# Mutating a nanobody against TonB

The target is TonB from Yersiniaceae, possibly a single domain of the protein.

Target sequence: MFKPLMLSIALALCACTASNAPQGPKPKPISRLNPNYPVYAVDNKIEGYVKLRYDVGADGKVSEVRILDAQPRGLFEDKVIAAMAQWRFEKNQPYKDVDMTVRFKMASAEML

Starting nanobody (VHH, 112 residues): EVQLVESGGGLVQAGGSLRLSCVASGITLENYWVAWYRQPPGNERDWVATILLSIKFYADSVKGRFTVSRDNAKNTLYLQMNSLEPEDTATYYCWDKKNQIWGQGTLVTVSS

Modelled complex:
């Protein structure tokens, strides 16, 4: 099922091609590796999470990430950033404001 | 060797805008993880924004107001700061993660 929504007019080109319509479906991930667990956190048995919101561009890459919360602060964020920089999604399915919490538990990092 | 030099700080009224620059030498910014941090008076340095590859990462406190960008031809990292608030008063630094090098910082003061 597709959602052409309107773009109005879009048809095409001139119009205001800005989208006022609801978003289409989330793009399917092609490649999405988990963040690495920081060595310091493994050695000290520290668990935690990073809560964030991200956008996917039409090029199938993450385009922007907003880190909303992290516990503990300063420990896990750079591992999440490094992983997300390599994520790839299907192209031409841009989507804004995907919520996600990456949880770091002793067995593995976990994304929800 | 590797140097990062920030500029563009100054005194500005709340609601105003400033653009900070971080000019790099000894590294090619396109290939390096370089980030903006800020240190409010009497406080620790806080992460603000990172651009890695083509992806922009922001702390929640600056989302929607600050934009990080890079000009590869000038080997310069930028931080466009809009809708400045007194809480944005800080010394702003750029930081090279790989070499653990900080710039000298540029002071931003936002008056109410």

Residues are numbered sequentially along each chain, not by an antibody scheme. All structures here are predictions, and every binding outcome is calculated from them rather than measured.

The starting design lies along a target strand and against a helix. Backbone hydrogen bonds join its CDR2 residues Lys56 and Tyr58, and framework Asp60, to target Ser63, Val65 and Ile67 in the strand. Binder Trp33, Leu52, Ile55 and Phe57 cover a largely nonpolar patch of target Val62, Val65, Ile81, Ala82 and Ala85. Framework Trp47 rests against target Ile67, and CDR3 Lys97 forms a salt bridge with target Asp78.

Each variant is built on, and compared with, the best design so far, called the incumbent.

## 1. L52F

Binder Leu52, in CDR2, touches Ala85 on the target helix. The calculation disfavors phenylalanine here. The ring contacts target Ile81 instead of Ala85, which suggests it is too bulky to sit where leucine does. The starting design remains the incumbent.

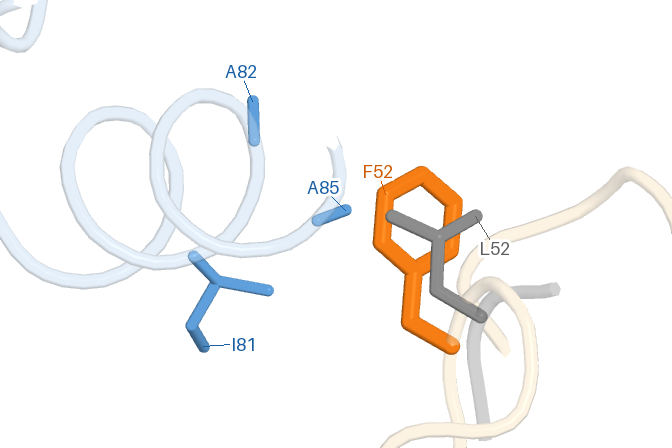
L52F near target Ile81, Ala82 and Ala85, with the old side chain gray, the new one orange and target residues blue. Throughout, dashed lines are the polar contacts of just the one model drawn; a bond that most other predictions lack is treated as absent in the text.

## 2. S54E/K56R

In CDR2, Ser54 grazes target Ser63, and Lys56 makes backbone hydrogen bonds with target Ser63 and Val65. The variant is predicted to bind more tightly, and both mutations are carried forward.

Glu54 still only brushes Ser63, while Arg56 keeps the backbone bonds and adds a salt bridge to target Glu64. Arginine's long reach and broad charged tip suit that carboxylate, although the two mutations cannot be credited separately.

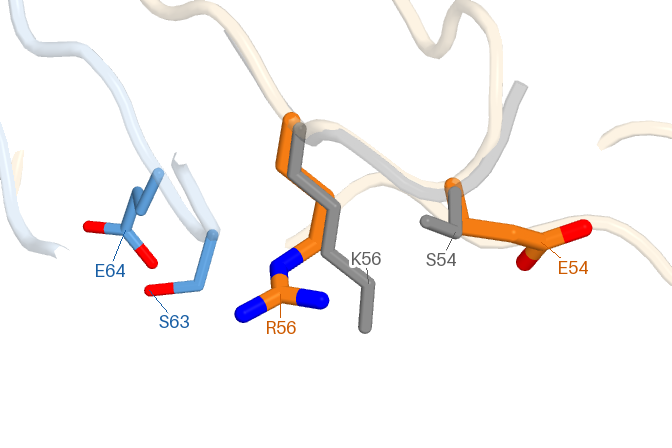
S54E/K56R beside target Ser63 and Glu64.

## 3. L52F

The same mutation is now made in the new incumbent, where Leu52 still touches target Ala85. This variant scores far below the incumbent and is dropped.

Phe52 again moves to target Ile81. Binder Ile55 gains contact with target Glu64, but Trp33 loses target Ala82 and Arg56 loses its backbone bond to target Ser63. The ring appears to disturb its neighbors, including the strand pairing.

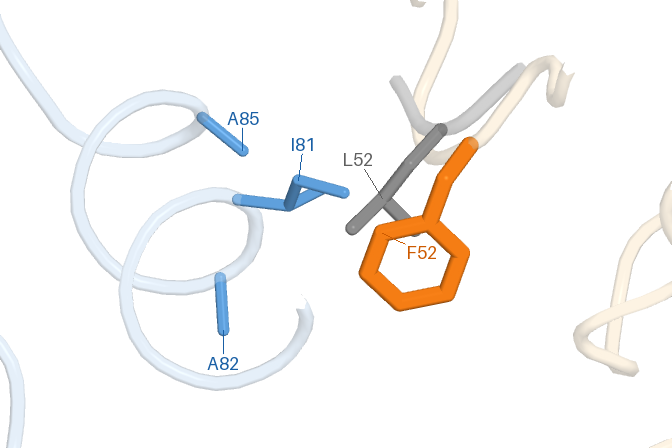
L52F with target Ile81, Ala82 and Ala85.

## 4. R56K/K97R

Binder Arg56 bonds to the target strand's backbone and pairs with Glu64, while Lys97 in CDR3 pairs with target Asp78. The predicted effect of the swap is negative, so neither mutation is kept.

Lys56 retains only the backbone bond to Val65. Arg97 preserves the Asp78 salt bridge and lies against that residue, but also approaches the positive charge of target Lys79. The lost bonds, the repulsion or both could be responsible.

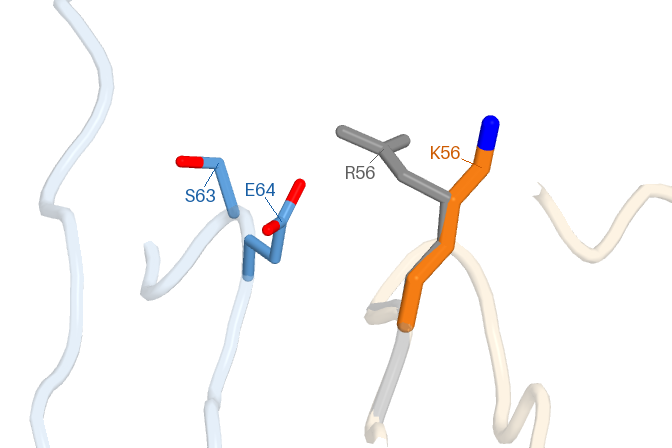
R56K beside target Ser63 and Glu64.

## 5. W33M

Trp33, in CDR1, lies across Asp78, Ile81 and Ala82 of the target helix. With methionine, the design is expected to be a weaker binder.

Met33 keeps Ile81 and Ala82 but not Asp78, and binder Leu52 picks up Ile81. A thin, flexible chain probably covers the helix less well than the broad indole. Trp33 stays.

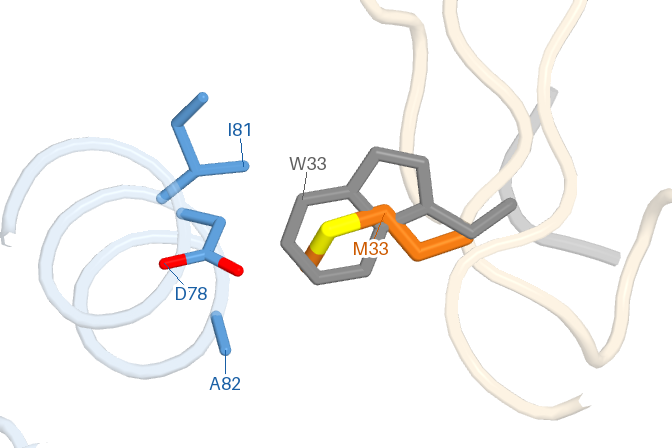
W33M facing target Asp78, Ile81 and Ala82.

## 6. F57Y

CDR2 residue Phe57 sits between Val65 on the target strand and Ile81 on the helix. Tyrosine is favored by the calculation, and this variant becomes the incumbent.

Tyr57 keeps both contacts and also reaches target Ile67. Its neighbors rearrange: Ile55 gains target Val65 and Ile81, Leu52 trades Ala85 for Ile81, and Trp33 loses Ile81 and Ala82. No hydrogen bond is identified for the hydroxyl, so the benefit plausibly comes from a closer fit of CDR2 between strand and helix.

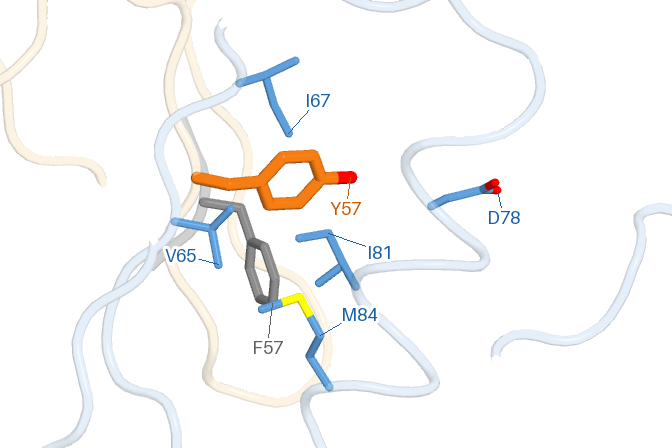
F57Y among target Val65, Ile67, Asp78, Ile81 and Met84.

## 7. Y57P/Y58A

Binder Tyr57 contacts target Val65, Ile67 and Ile81. Next to it, Tyr58 lies against target Glu64 and makes backbone hydrogen bonds with Val65 and Ile67. The double mutant scores far below the incumbent and is discarded.

No reliable complex is predicted, so there are no new contacts to read. Both aromatic rings are gone, and proline constrains a backbone that pairs with the target, but this variant cannot separate those effects.

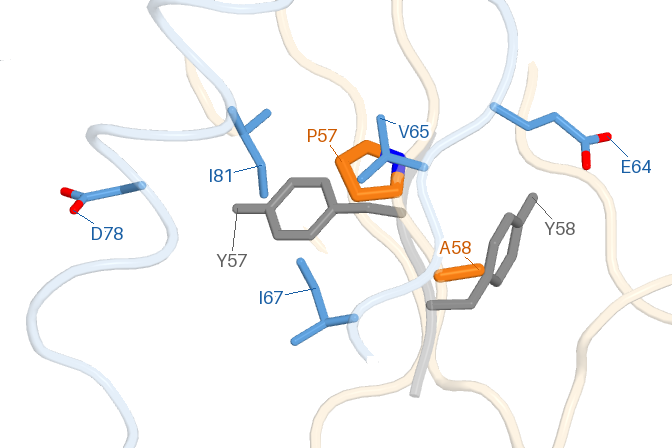
Y57P/Y58A with target Glu64, Val65, Ile67, Asp78 and Ile81.

## 8. Y57R

Arginine replaces the Tyr57 ring that touches target Val65, Ile67 and Ile81. The variant is predicted to bind more weakly, and Tyr57 is retained.

Arg57 reaches Val65 and Ile81 but not Ile67. Binder Trp33 and Leu52 regain helix contacts, yet the Trp47 contact with target Ile67, the Arg56 salt bridge and the Tyr58 backbone bond to Val65 all disappear. Binder Glu54 also nears the like charge of target Asp59. A flexible, charged chain seems a poor substitute for a ring in this nonpolar site.

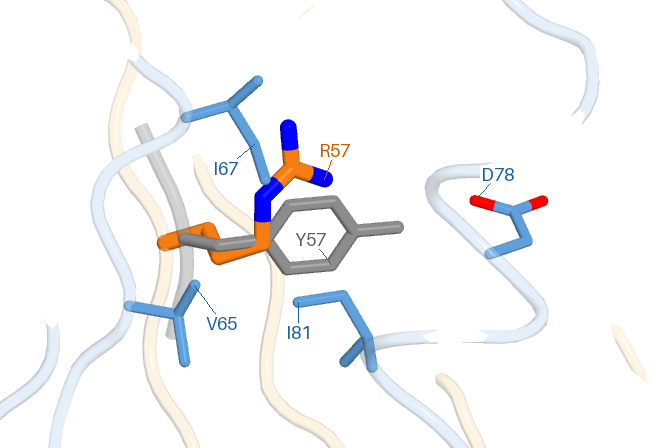
Y57R near target Val65, Ile67, Asp78 and Ile81.

## 9. R56H

In the incumbent, Arg56 forms a salt bridge with target Glu64 and a backbone bond with Val65. Histidine is strongly disfavored by the calculation, which finds no dependable binding arrangement. Being short and mostly uncharged at neutral pH, it probably cannot replace the ion pair. That alone hardly explains the size of the drop, since lysine docks without the bridge. Arg56 stays.

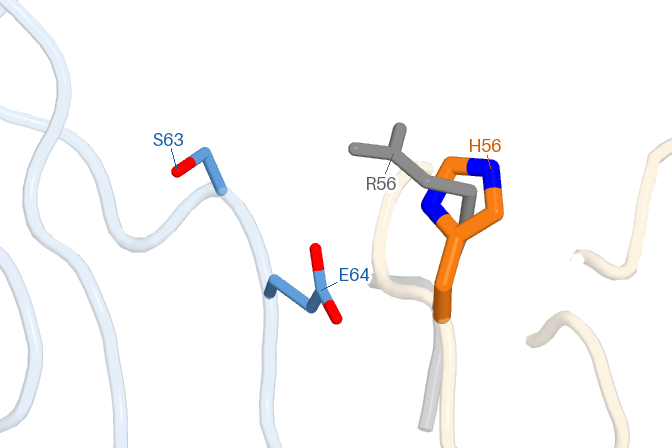
R56H beside target Ser63 and Glu64.

## 10. K97Y

Lys97 links CDR3 to the target helix through its salt bridge with Asp78. The predicted effect of tyrosine is strongly negative, and the nanobody can no longer be placed with confidence. A neutral, bulky ring cannot supply the charge that lysine and arginine both offer Asp78, which is the likely cause. The incumbent is unchanged.

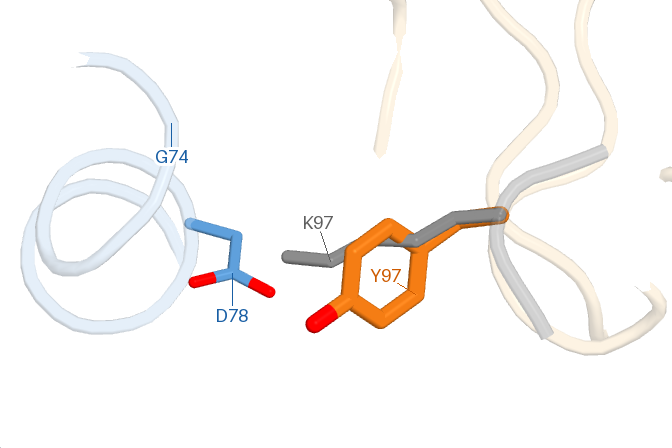
K97Y, laid onto the earlier design's pose, near target Gly74 and Asp78.

## 11. L52I

Binder Leu52 now contacts target Asp78 and Ile81. Its isomer isoleucine scores far below it, with no trustworthy pose for the complex. Size and hydrophobicity hardly change, so branching next to the backbone may be what interferes with the fit. Together with the phenylalanine variants, this suggests a need for leucine's particular shape, and Leu52 is kept.

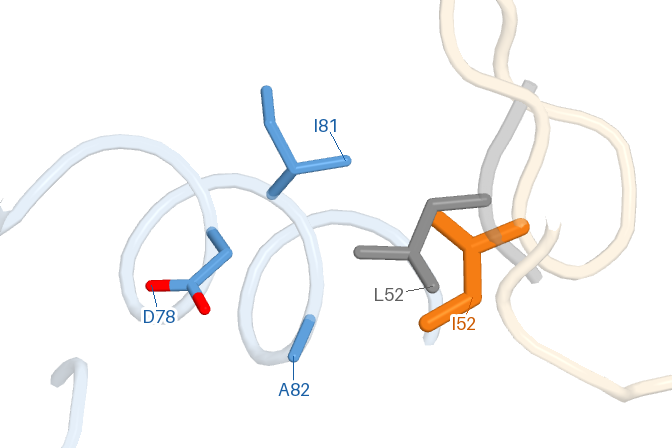
L52I with target Asp78, Ile81 and Ala82.

## 12. I55V

CDR2 residue Ile55 nestles among target Val62, Val65, Ile81, Met84 and Ala85. The valine variant is expected to be a much weaker binder and is set aside. Its placement on the target is uncertain. Valine is only one carbon smaller, so the pocket between strand and helix appears to need complete filling.

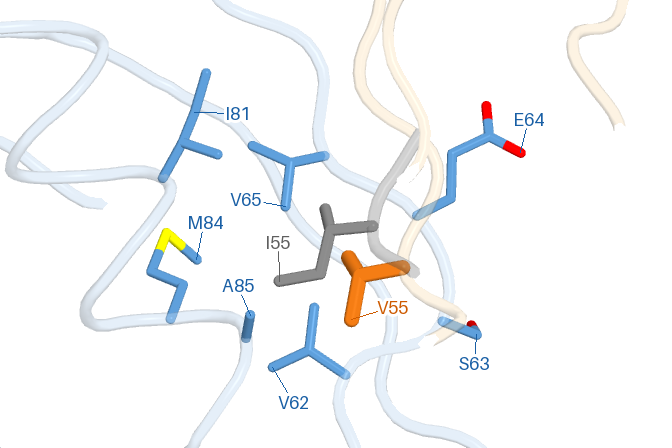
I55V among target Val62, Ser63, Glu64, Val65, Ile81, Met84 and Ala85.

## 13. Y58D

Tyr58, in CDR2, rests its ring against target Glu64 while its backbone bonds to Val65 and Ile67. The aspartate variant scores above the incumbent and replaces it.

Asp58 keeps the backbone bonds and forms a salt bridge with target Arg66, which now also pairs with binder Asp60. Binder Lys63 moves away from target Arg66 and Arg53, both positive like itself. This face of the strand seems better served by complementary charge than by an aromatic ring.

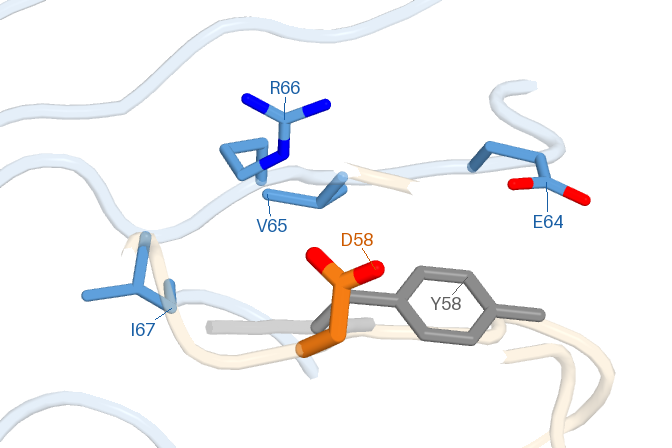
Y58D along target Glu64, Val65, Arg66 and Ile67.

## 14. I55T

Binder Ile55 still occupies the pocket of target Val62, Val65, Ile81, Met84 and Ala85. With threonine, the design is predicted to bind far more weakly, and no convincing complex emerges. Threonine is short like valine and would also put a hydroxyl among nonpolar side chains, so underfilling and polarity probably both count against it. Ile55 remains.

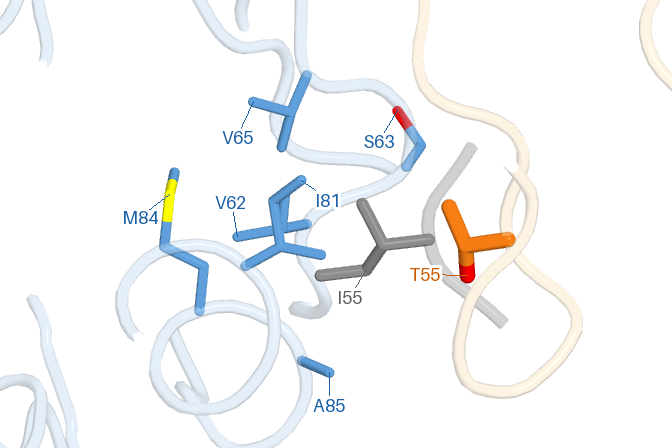
I55T among target Val62, Ser63, Val65, Ile81, Met84 and Ala85.

## 15. Y57P

Proline alone now replaces Tyr57, which touches target Val65, Ile67 and Ile81. The calculation strongly disfavors it and cannot settle on a pose, so it is not carried forward. Proline is thus enough to undo the predicted complex without Y58A. It likely both empties the ring's site and distorts the backbone that pairs with the target strand.

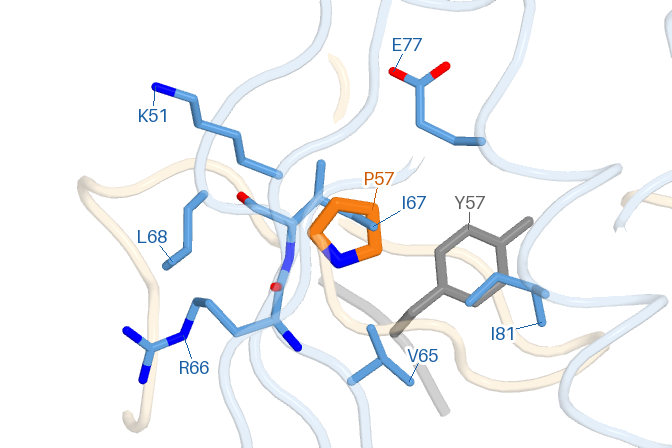
Y57P, laid onto the earlier design's pose, near target Val65, Arg66, Ile67, Leu68 and Ile81.

## 16. Y57F

This mutation removes only the hydroxyl from Tyr57, which lies against target Val65, Ile67 and Ile81. The variant scores far below the incumbent, and Tyr57 stays.

Phe57 keeps Val65 and Ile81 but exchanges Ile67 for Met84. Binder Trp33 regains target Ile81 and Ala82, Leu52 returns from Ile81 to Ala85, Leu53 loses Ala82, and Ile55 loses Val65. This largely reverses the rearrangement in variant 6, supporting the idea that tyrosine helps seat its neighbors, though the contacts do not fully explain so large a drop.

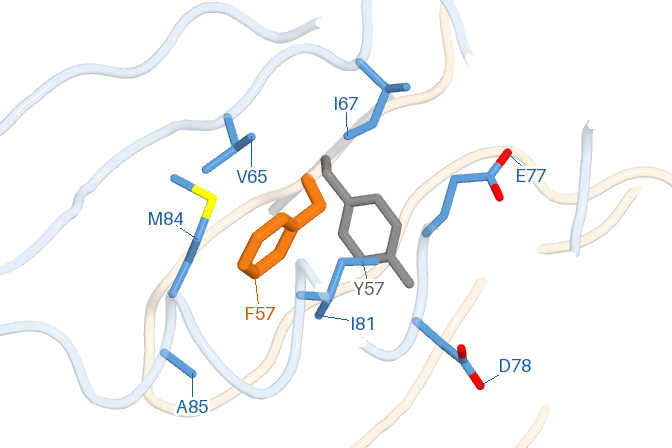
Y57F among target Val65, Ile67, Glu77, Asp78, Ile81, Met84 and Ala85.

## The final design

The best design is variant 13, carrying S54E/K56R/F57Y/Y58D. It scores far above the starting design, and its interface is predicted with confidence.

Final sequence: EVQLVESGGGLVQAGGSLRLSCVASGITLENYWVAWYRQPPGNERDWVATILLEIRYDADSVKGRFTVSRDNAKNTLYLQMNSLEPEDTATYYCWDKKNQIWGQGTLVTVSS

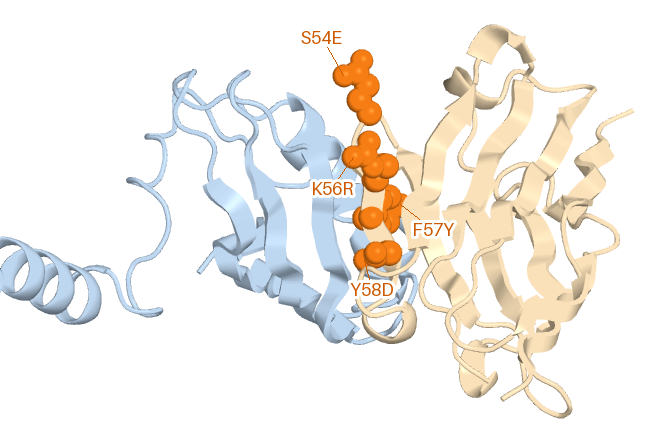
The final complex, with the target pale blue, the binder pale orange and side chains that differ from the start as orange spheres.

## What this target wants from a binder

The predictions favor a binder whose backbone pairs with target Ser63, Val65 and Ile67, here through binder positions 56, 58 and 60. Side chains along that stretch should match the target's charges: arginine at 56 for Glu64, and aspartates at 58 and 60 for Arg66. Binder Lys97 supplies a positive partner for target Asp78 on the helix. Glu54 has no demonstrated role of its own.

On the nonpolar patch, the predictions favor exact shapes: isoleucine at 55 in the pocket between strand and helix, tyrosine at 57 reaching target Ile67, and leucine at 52 against Ile81. Binder Leu53 covers target Ala82 and Ala85, and Trp47 covers Ile67, though neither is varied here. Tryptophan is preferred to methionine at 33, a comparison made before Tyr57 reduced its contacts.

The calculations argue against smaller or polar residues at 55, phenylalanine or isoleucine at 52, proline, arginine or phenylalanine at 57, and replacing the positive charges at 56 and 97 with histidine and tyrosine respectively. Even conservative changes in the nonpolar patch can carry a large predicted cost.